User: The target is an HNH endonuclease signature motif containing protein from an unclassified Sporosarcina, possibly just one domain of it.

Target sequence: MRQCRHPSCRVLIPFTDTYCERHIRTVNQSYDKAKQRSNPVYAAFYQTTAWRNTRKVALMRDDWLCQHCLNKGKHKTAEMVDHIIPTLVDWEKRLELDNLQSLCNACHNKKTAKDVSKYRKSPPGAF

Starting minibinder: MIEFKAKEVKSKKAIIPYDNEVFSVEPIKLKNGATAKIFILVTPDSVEVAVFLKGRRAPLSRRRVKAKNEEEKKKAIEELLEKAFEALKEYLER

Backbone model:
């Protein structure tokens, strides 16, 4: 067990985690704000017709089900479409259907926290 | 409301609207045991048809054409569904 790394948090969590469930959301919100502020091209992309159409195709492909929940044998409606490799890491894969997966918000939050840890050597402002 | 008529679609009940733009066709069991999934996206100015094999993220075929009115959209759906079935036929020949 280890302590959640958020300042002043004393919640004990497994050694494999960095933040408790409450503070996973806080970390993800800070990451999203930095992503928007550091590159307006990324924010504008999500407003494009190309993205909106591609997102719907990915949802249809995935039967509108969260793919991470489905892998665990659970059927939960997807709430968003996630880039497996984030757009900040590889912009050229932003419309590739093979790089898209449908997730519920809970699974997306966990995946985003893992991405922050995995790619922290390339912080959102580095682009 | 757009009614679908395609040679390979046997029942209008197999076409399920998810919203005003998104429709699915009943999954198709292929000779080699794979299952094909065909999806139709109708926007105000276009029709798109995508073909997948169950379990794969990358499509076998993804085509879009401009279509402004209901008559153009019906024609585009028929044409793009034909190309979707051609893509499945080509897949089976490999």
């Amino acid at each position: 067990m280890r302590q959640c790394r958020h300042p002043s948090c004393r919640v004990l969590i497994p050694f494999t985690d960095t933040y408790c469930e409450r503070h996973i959301r806080t970390v993800n919100q800070s990451y999203d704000k930095a992503k928007q502020r550091s590159n307006p091209v990324y924010a504008a992309f999500y407003q494009t017709t190309a993205w909106r159409n591609t997102r719907k195709v990915a949802l249809m492909r995935d039967d509108w089900l969260c793919q991470h929940c489905l892998n665990k044998g659970k059927h939960k409606t997807a709430e968003m479409v996630d880039h497996i490799i984030p757009t900040l890491v590889d912009w050229e894969k932003r419309l590739e259907l093979d790089n898209l997966q449908s997730l519920c918000n809970a699974c997306h939050n966990k995946k985003t926290a893992k991405d922050v840890s995995k790619y922290r050597k390339s912080p959102p402002g580095a682009f | 409301m757009i009614e679908f008529k395609a040679k390979e679609v046997k029942s209008k009940k197999a076409i399920i609207p998810y919203d005003n733009e998104v429709f699915s066709v009943e999954p198709i069991k292929l000779k080699n045991g794979a299952t094909a999934k065909i999806f139709i996206l109708v926007t105000p100015d276009s029709v798109e048809v995508a073909v997948f094999l169950k379990g794969r993220r990358a499509p076998l075929s993804r085509r879009r054409v401009k279509a402004k009115n209901e008559e153009e959209k019906k024609k585009a759906i028929e044409e793009l569904l034909e190309k979707a079935f051609e893509a499945l036929k080509e897949y089976l020949e490999r």

Advisor: Every structure and outcome here is a computed prediction, not a measurement.

User: With the starting binder as the template, what happens on changing its glutamate 21 to leucine and isoleucine 40 to threonine?

Advisor: The variant ranks far worse. Neither position holds a steady target contact before or after, but the binder shifts. Its Tyr18 leaves target Trp64, its Val22 leaves target Lys56, and its Lys37 loses a hydrogen bond to the backbone of target Arg61. The damage appears indirect.

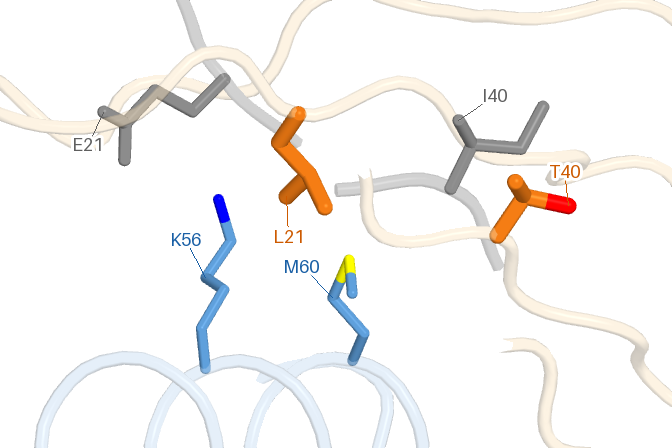
Binder glutamate 21 to leucine and isoleucine 40 to threonine, old side chains gray and new orange, with target Lys56 and Met60 in blue. These views use one predicted model apiece and draw its polar contacts as dashes; the text goes by what most predictions agree on, which may be fewer bonds.

User: What about tyrosine 18 to phenylalanine, serine 61 to valine and arginine 62 to tryptophan?

Advisor: This is predicted to bind worse. Binder position 18 trades target Trp64 for Lys56, while position 61 stays out of contact. The binder's Trp62 keeps target Leu97 and adds Thr54 and Leu95, so touching more residues does not guarantee a gain.

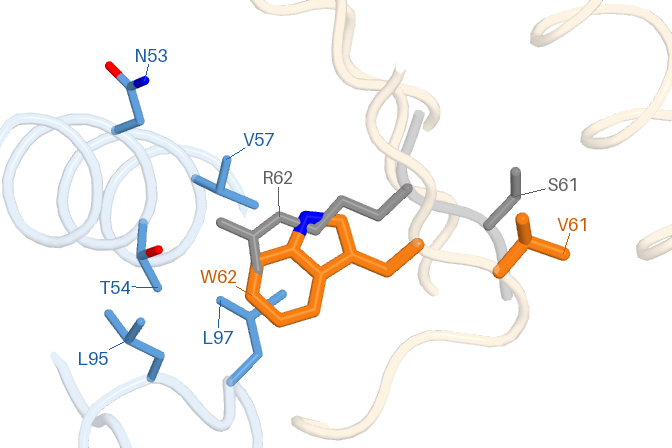
Arginine 62 to tryptophan and serine 61 to valine, with target Thr54, Leu95 and Leu97.

User: And phenylalanine 39 to leucine with phenylalanine 52 to arginine?

Advisor: It ranks far worse, and the binder cannot be placed reliably. In the template, Phe39 rests against target Met60 and Arg61, and Phe52 against target Val57, Arg61 and Leu97. Shrinking one side chain and charging the other probably spoils this largely hydrophobic packing.

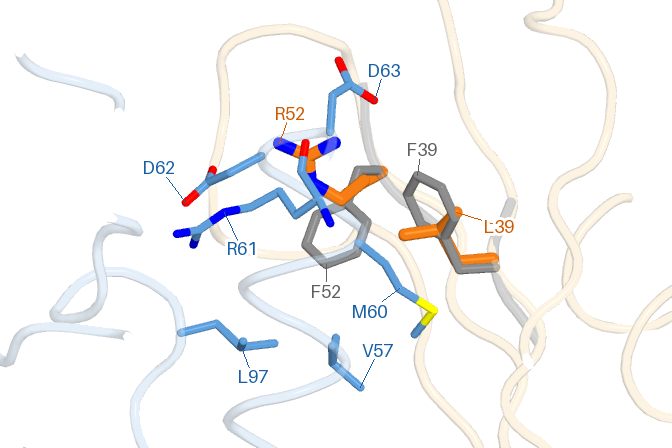
Phenylalanine 52 to arginine and phenylalanine 39 to leucine, overlaid on the template's pose, with target Val57, Met60, Arg61 and Leu97.

User: How about phenylalanine 39 to glutamine, glutamate 48 to glutamine and arginine 57 to isoleucine?

Advisor: Predicted binding is far worse, with no dependable pose. The template's Arg57 lies against target Arg61, Ile84 and Asp98, whereas its Glu48 has no steady contact. Losing that long arginine or the binder's Phe39 ring could each be responsible.

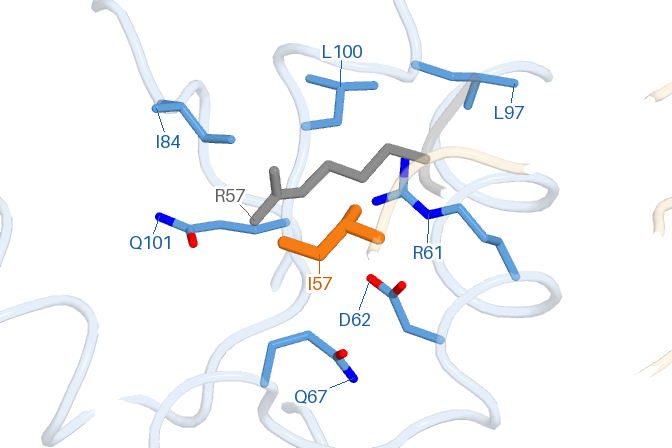
Arginine 57 to isoleucine, with target Arg61, Ile84 and Leu97.

User: Glutamate 8 to aspartate, valine 51 to serine and arginine 62 to glutamine?

Advisor: This ranks better and becomes the template. Binder positions 8 and 51 stay off the target, and Gln62 only grazes target Leu97, where arginine packs. The binder's Lys37 gains a hydrogen bond to the backbone of target Met60, while its Tyr18 leaves target Trp64. These mixed changes do not clearly explain the gain.

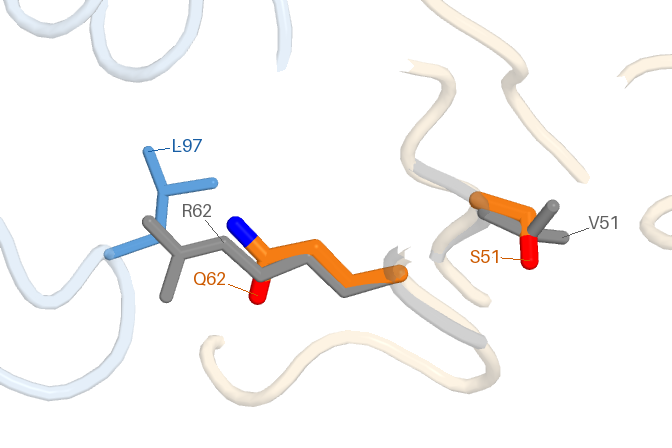
Arginine 62 to glutamine and valine 51 to serine, the earlier binder overlaid on the variant's pose, with target Leu97.

User: What do leucine 41 to valine, phenylalanine 52 to leucine and arginine 57 to tyrosine do?

Advisor: They leave the variant ranking far worse, its placement uncertain. Binder Leu41 and Phe52 both cover target Val57, and smaller replacements may fall short. The template's Arg57 now also forms a salt bridge with target Asp98 and hydrogen-bonds to its backbone. Tyrosine cannot supply that charge.

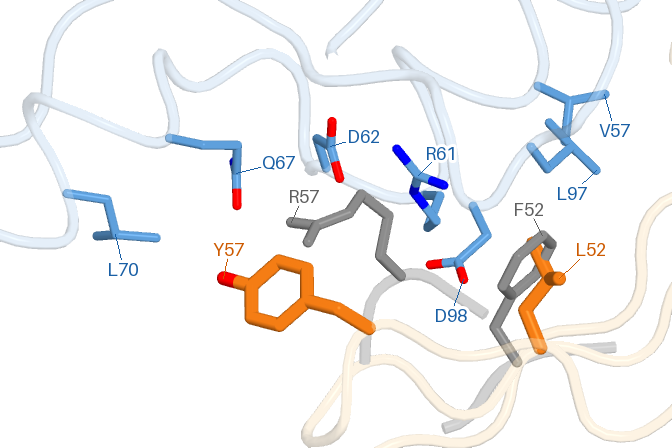
Arginine 57 to tyrosine and phenylalanine 52 to leucine, overlaid on the template's pose, with target Val57, Arg61, Leu97 and Asp98.

User: Valine 22 to methionine with arginine 57 to glutamate?

Advisor: The pair is predicted to bind far worse, and no trustworthy pose emerges. Binder Val22 fits against target Asn53, Lys56 and Val57, where methionine may be too long. Glutamate would bring a negative charge toward target Asp98, plausibly turning attraction into repulsion.

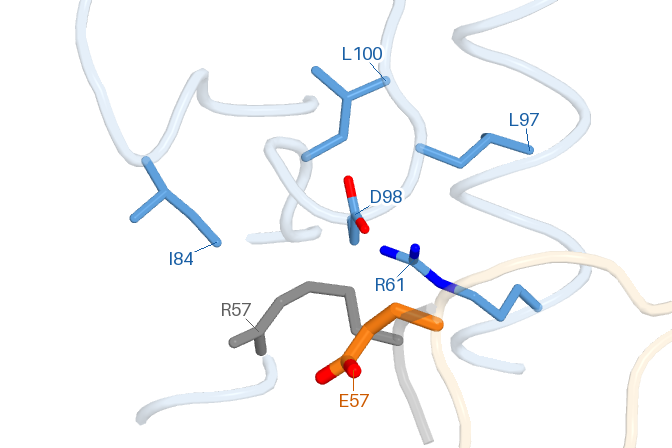
Arginine 57 to glutamate, with target Arg61, Ile84 and Asp98.

User: And valine 22 to lysine with lysine 37 to serine?

Advisor: That ranks far worse. The binder shifts, bringing its Lys22 onto target Met60 and Trp64 and pulling its Phe39 and Leu41 off target Val57. Its short Ser37 loses the backbone hydrogen bonds to target Met60 and Arg61 and the salt bridge to target Asp63.

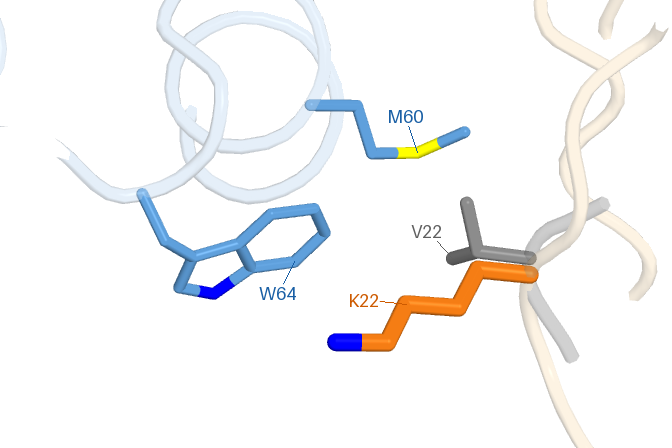
Valine 22 to lysine, the earlier binder overlaid on the variant's pose, with target Met60 and Trp64.

User: What about tyrosine 18 to phenylalanine with lysine 37 to aspartate?

Advisor: The ranking is about the same, so the template stays. Binder Asp37 loses the lysine's contacts, but Phe18 settles against target Lys56, Met60 and Trp64. New salt bridges join binder Asp19 to target Lys56 and binder Lys54 to target Asp63, perhaps compensating.

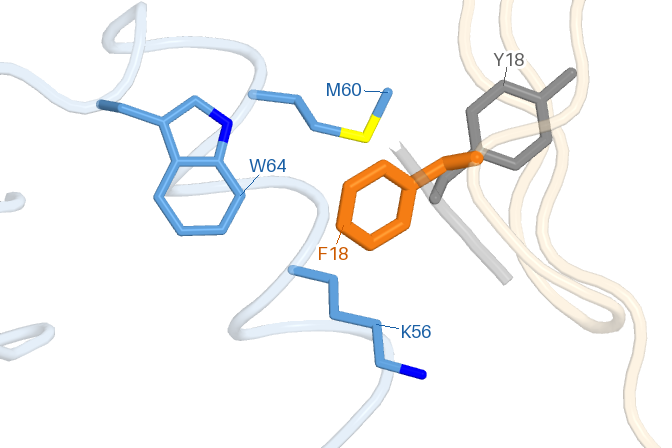
Tyrosine 18 to phenylalanine, the earlier binder overlaid on the variant's pose, with target Lys56, Met60 and Trp64.

User: Lysine 89 to arginine and leucine 92 to alanine?

Advisor: This variant is predicted to bind better and takes over as the template. Both positions lie in the binder's helix, without steady target contact. Elsewhere, binder Tyr18 regains target Trp64 and binder Asp19 pairs with target Lys56, suggesting an indirect effect on that loop.

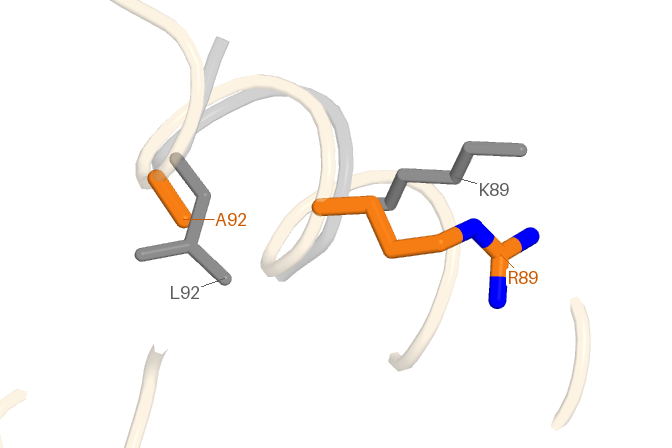
Lysine 89 to arginine and leucine 92 to alanine, with no target residue near enough to draw.

User: How does phenylalanine 39 to asparagine with arginine 57 to proline fare?

Advisor: It ranks far worse, without a reliable pose. Small, polar asparagine seems a poor substitute for a ring covering target Val57, Met60 and Arg61. Proline cannot form the salt bridge to target Asp98 and may also distort the binder's loop.

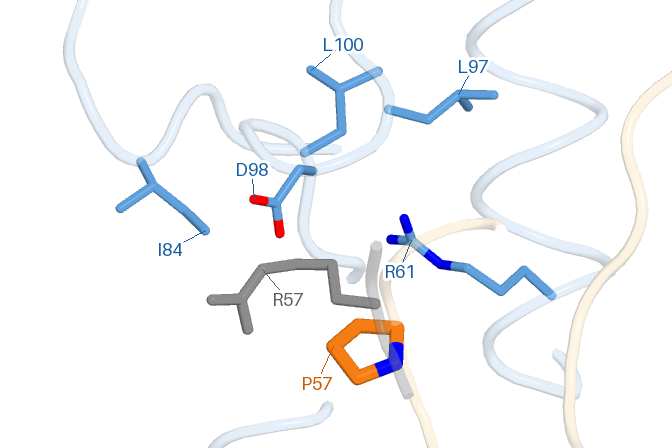
Arginine 57 to proline, overlaid on the template's pose, with target Arg61, Ile84 and Asp98.

User: Lysine 37 to asparagine and phenylalanine 39 to alanine?

Advisor: Binding is predicted to be far worse. Binder Asn37 only brushes target Met60 and Arg61, and Ala39 keeps target Met60 but loses Val57 and Arg61. Binder Tyr18 also loses its packing. Since an earlier variant tolerates replacing Lys37, the missing ring is the likelier cause.

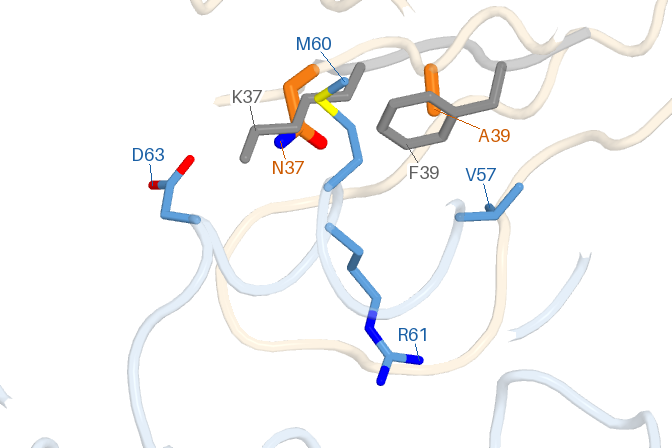
Phenylalanine 39 to alanine and lysine 37 to asparagine, with target Val57, Met60, Arg61 and Asp63.

User: What about arginine 57 to leucine and alanine 58 to leucine?

Advisor: The variant ranks far worse and finds no convincing placement. Both template residues touch target Asp98. Leucine offers that carboxylate neither a charge nor a side-chain hydrogen bond, and extra bulk at position 58 may crowd it.

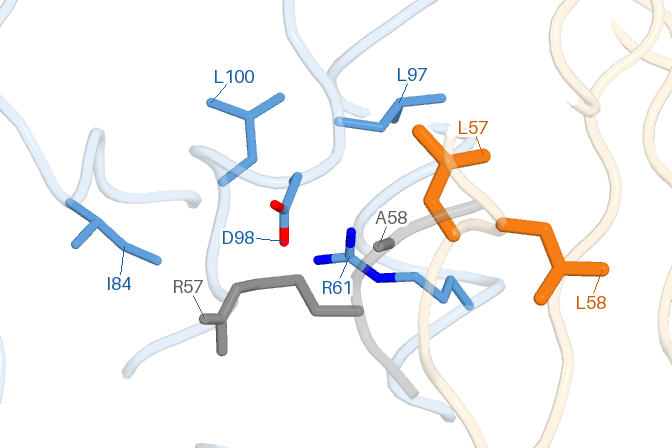
Arginine 57 to leucine and alanine 58 to leucine, overlaid on the template's pose, with target Arg61, Ile84 and Asp98.

User: Tyrosine 18 to glutamine with lysine 37 to glutamine?

Advisor: Predicted binding is essentially unchanged, and the template is kept. Binder Gln18 retains target Met60 but loses Lys56 and Trp64, while Gln37 merely skims the lysine's partners. Binder Lys54 again pairs with target Asp63, possibly standing in for Lys37.

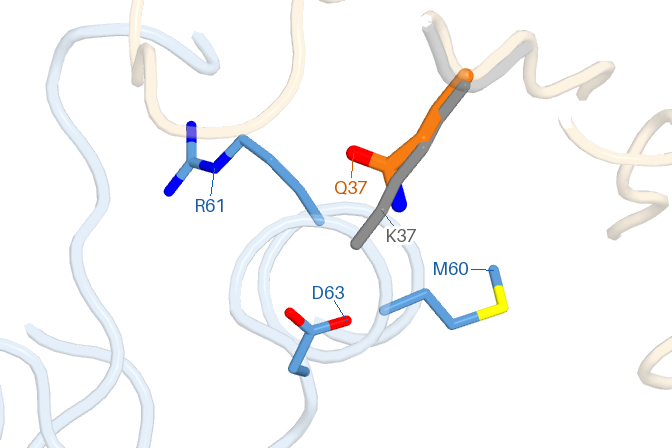
Lysine 37 to glutamine, with target Met60, Arg61 and Asp63.

User: And glutamate 21 to phenylalanine with valine 22 to isoleucine?

Advisor: This ranks far worse. Binder Phe21 loses the glutamate's hydrogen bond and packing with target Asn53, although binder Asn20 picks up both. The larger Ile22 reaches beyond target Asn53 to Lys56, Val57 and Met60, while binder Tyr18 loses its packing. The loop seems to rearrange unfavorably.

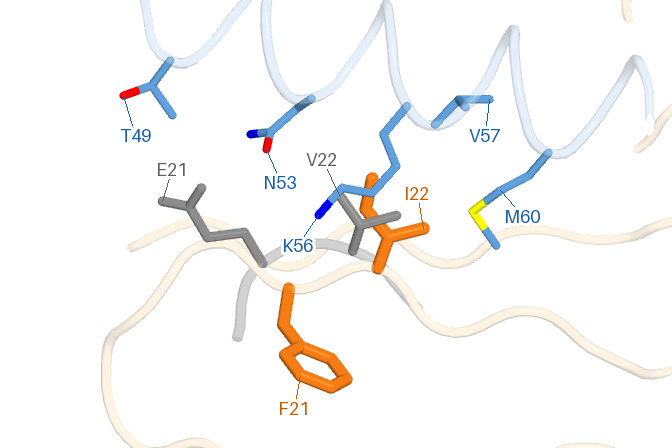
Valine 22 to isoleucine and glutamate 21 to phenylalanine, with target Asn53, Lys56, Val57 and Met60.

User: Lysine 54 to proline and phenylalanine 85 to tyrosine?

Advisor: It is predicted to bind worse. Binder position 54 loses its light touch on target Asp63, and position 85, in the helix, stays out of contact. Binder Arg57 stops packing against target Asp98, perhaps because proline constrains the loop.

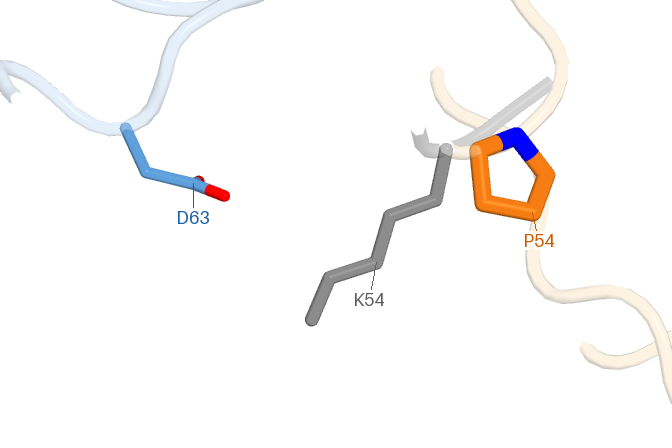
Lysine 54 to proline, with target Asp63.

User: How about threonine 43 to tyrosine and alanine 50 to valine?

Advisor: The pair ranks better, giving a new template. Where threonine has no steady contact, binder Tyr43 reaches from its strand to Thr49, Ala50 and Asn53 on the target's helix. Binder Val50 packs against target Leu97, which alanine hardly reaches. Both plausibly fill spare space, though their contributions cannot be separated.

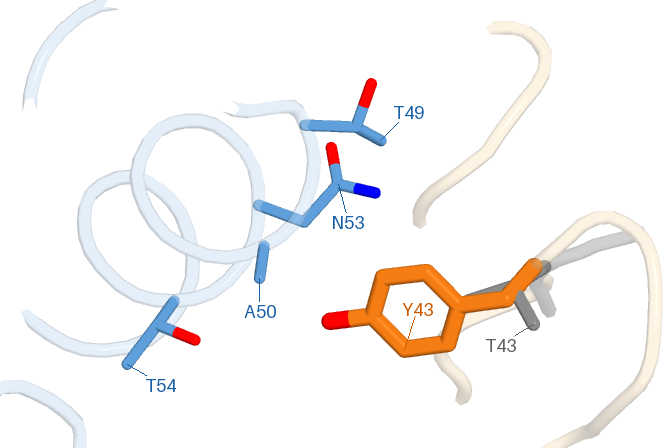
Threonine 43 to tyrosine, with target Thr49, Ala50 and Asn53.

User: Aspartate 19 to isoleucine with tyrosine 43 to phenylalanine?

Advisor: Predicted binding is worse. Binder Ile19 loses the salt bridge to target Lys56, and binder Tyr18 slips off target Lys56 and Met60. Lacking the hydroxyl, Phe43 only grazes target Ala50 and Asn53. Either lost polar group could matter.

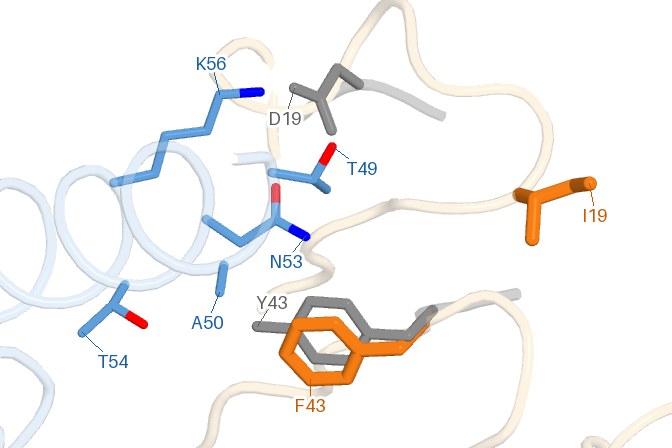
Tyrosine 43 to phenylalanine and aspartate 19 to isoleucine, with target Thr49, Ala50, Asn53 and Lys56.

User: Glutamate 21 to lysine, phenylalanine 23 to leucine and valine 42 to isoleucine?

Advisor: It ranks about level with the template, which stays. Binder Lys21 gives up a salt bridge to target Arg52 and packing against Asn53. The backbone of binder Ile42 gains a hydrogen bond to target Asn53, possibly offsetting this. Position 23 remains off the interface.

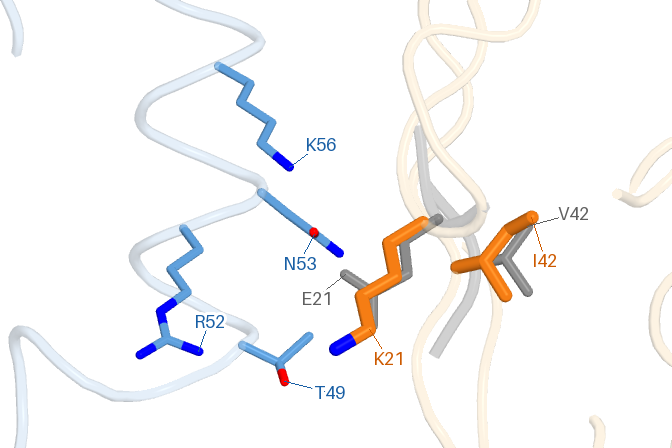
Glutamate 21 to lysine and valine 42 to isoleucine, with target Thr49, Arg52 and Asn53.

User: Which design is best overall?

Advisor: The current template, which ranks far better than the start. It carries glutamate 8 to aspartate, threonine 43 to tyrosine, alanine 50 to valine, valine 51 to serine, arginine 62 to glutamine, lysine 89 to arginine and leucine 92 to alanine.

Its sequence: MIEFKAKDVKSKKAIIPYDNEVFSVEPIKLKNGATAKIFILVYPDSVEVVSFLKGRRAPLSQRRVKAKNEEEKKKAIEELLEKAFEALREYAER

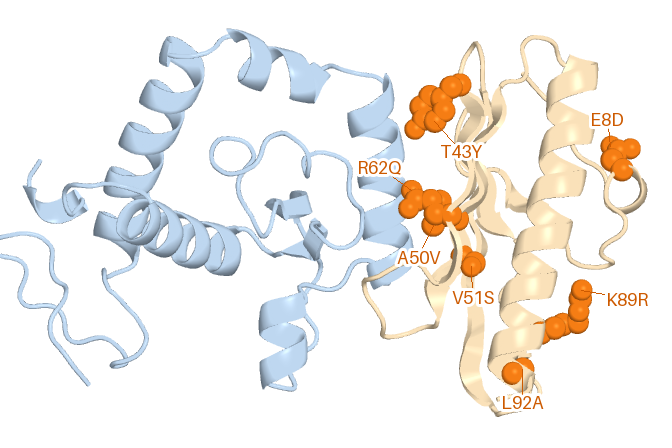
The whole final complex, target pale blue and binder pale orange, with side chains that differ from the start as orange spheres.

User: What does this target want from a binder?

Advisor: The predictions favor aromatic rings at binder positions 39 and 52, together covering target Val57, Met60, Arg61 and Leu97, and an arginine at 57 that pairs with target Asp98. Every variant replacing one of these ranks far worse, though always alongside other mutations.

Around that core, they favor tyrosine at 43 against the target's helix, valine at 50 against target Leu97, and aspartate at 19 facing target Lys56. Binder Tyr18 and Lys37 appear more replaceable, at least when binder Lys54 takes up target Asp63.

They argue against shrinking the central rings or making them polar, removing the positive charge at 57, enlarging binder Val22, placing hydrophobic residues at 21, and putting proline in the loop that carries binder Arg57.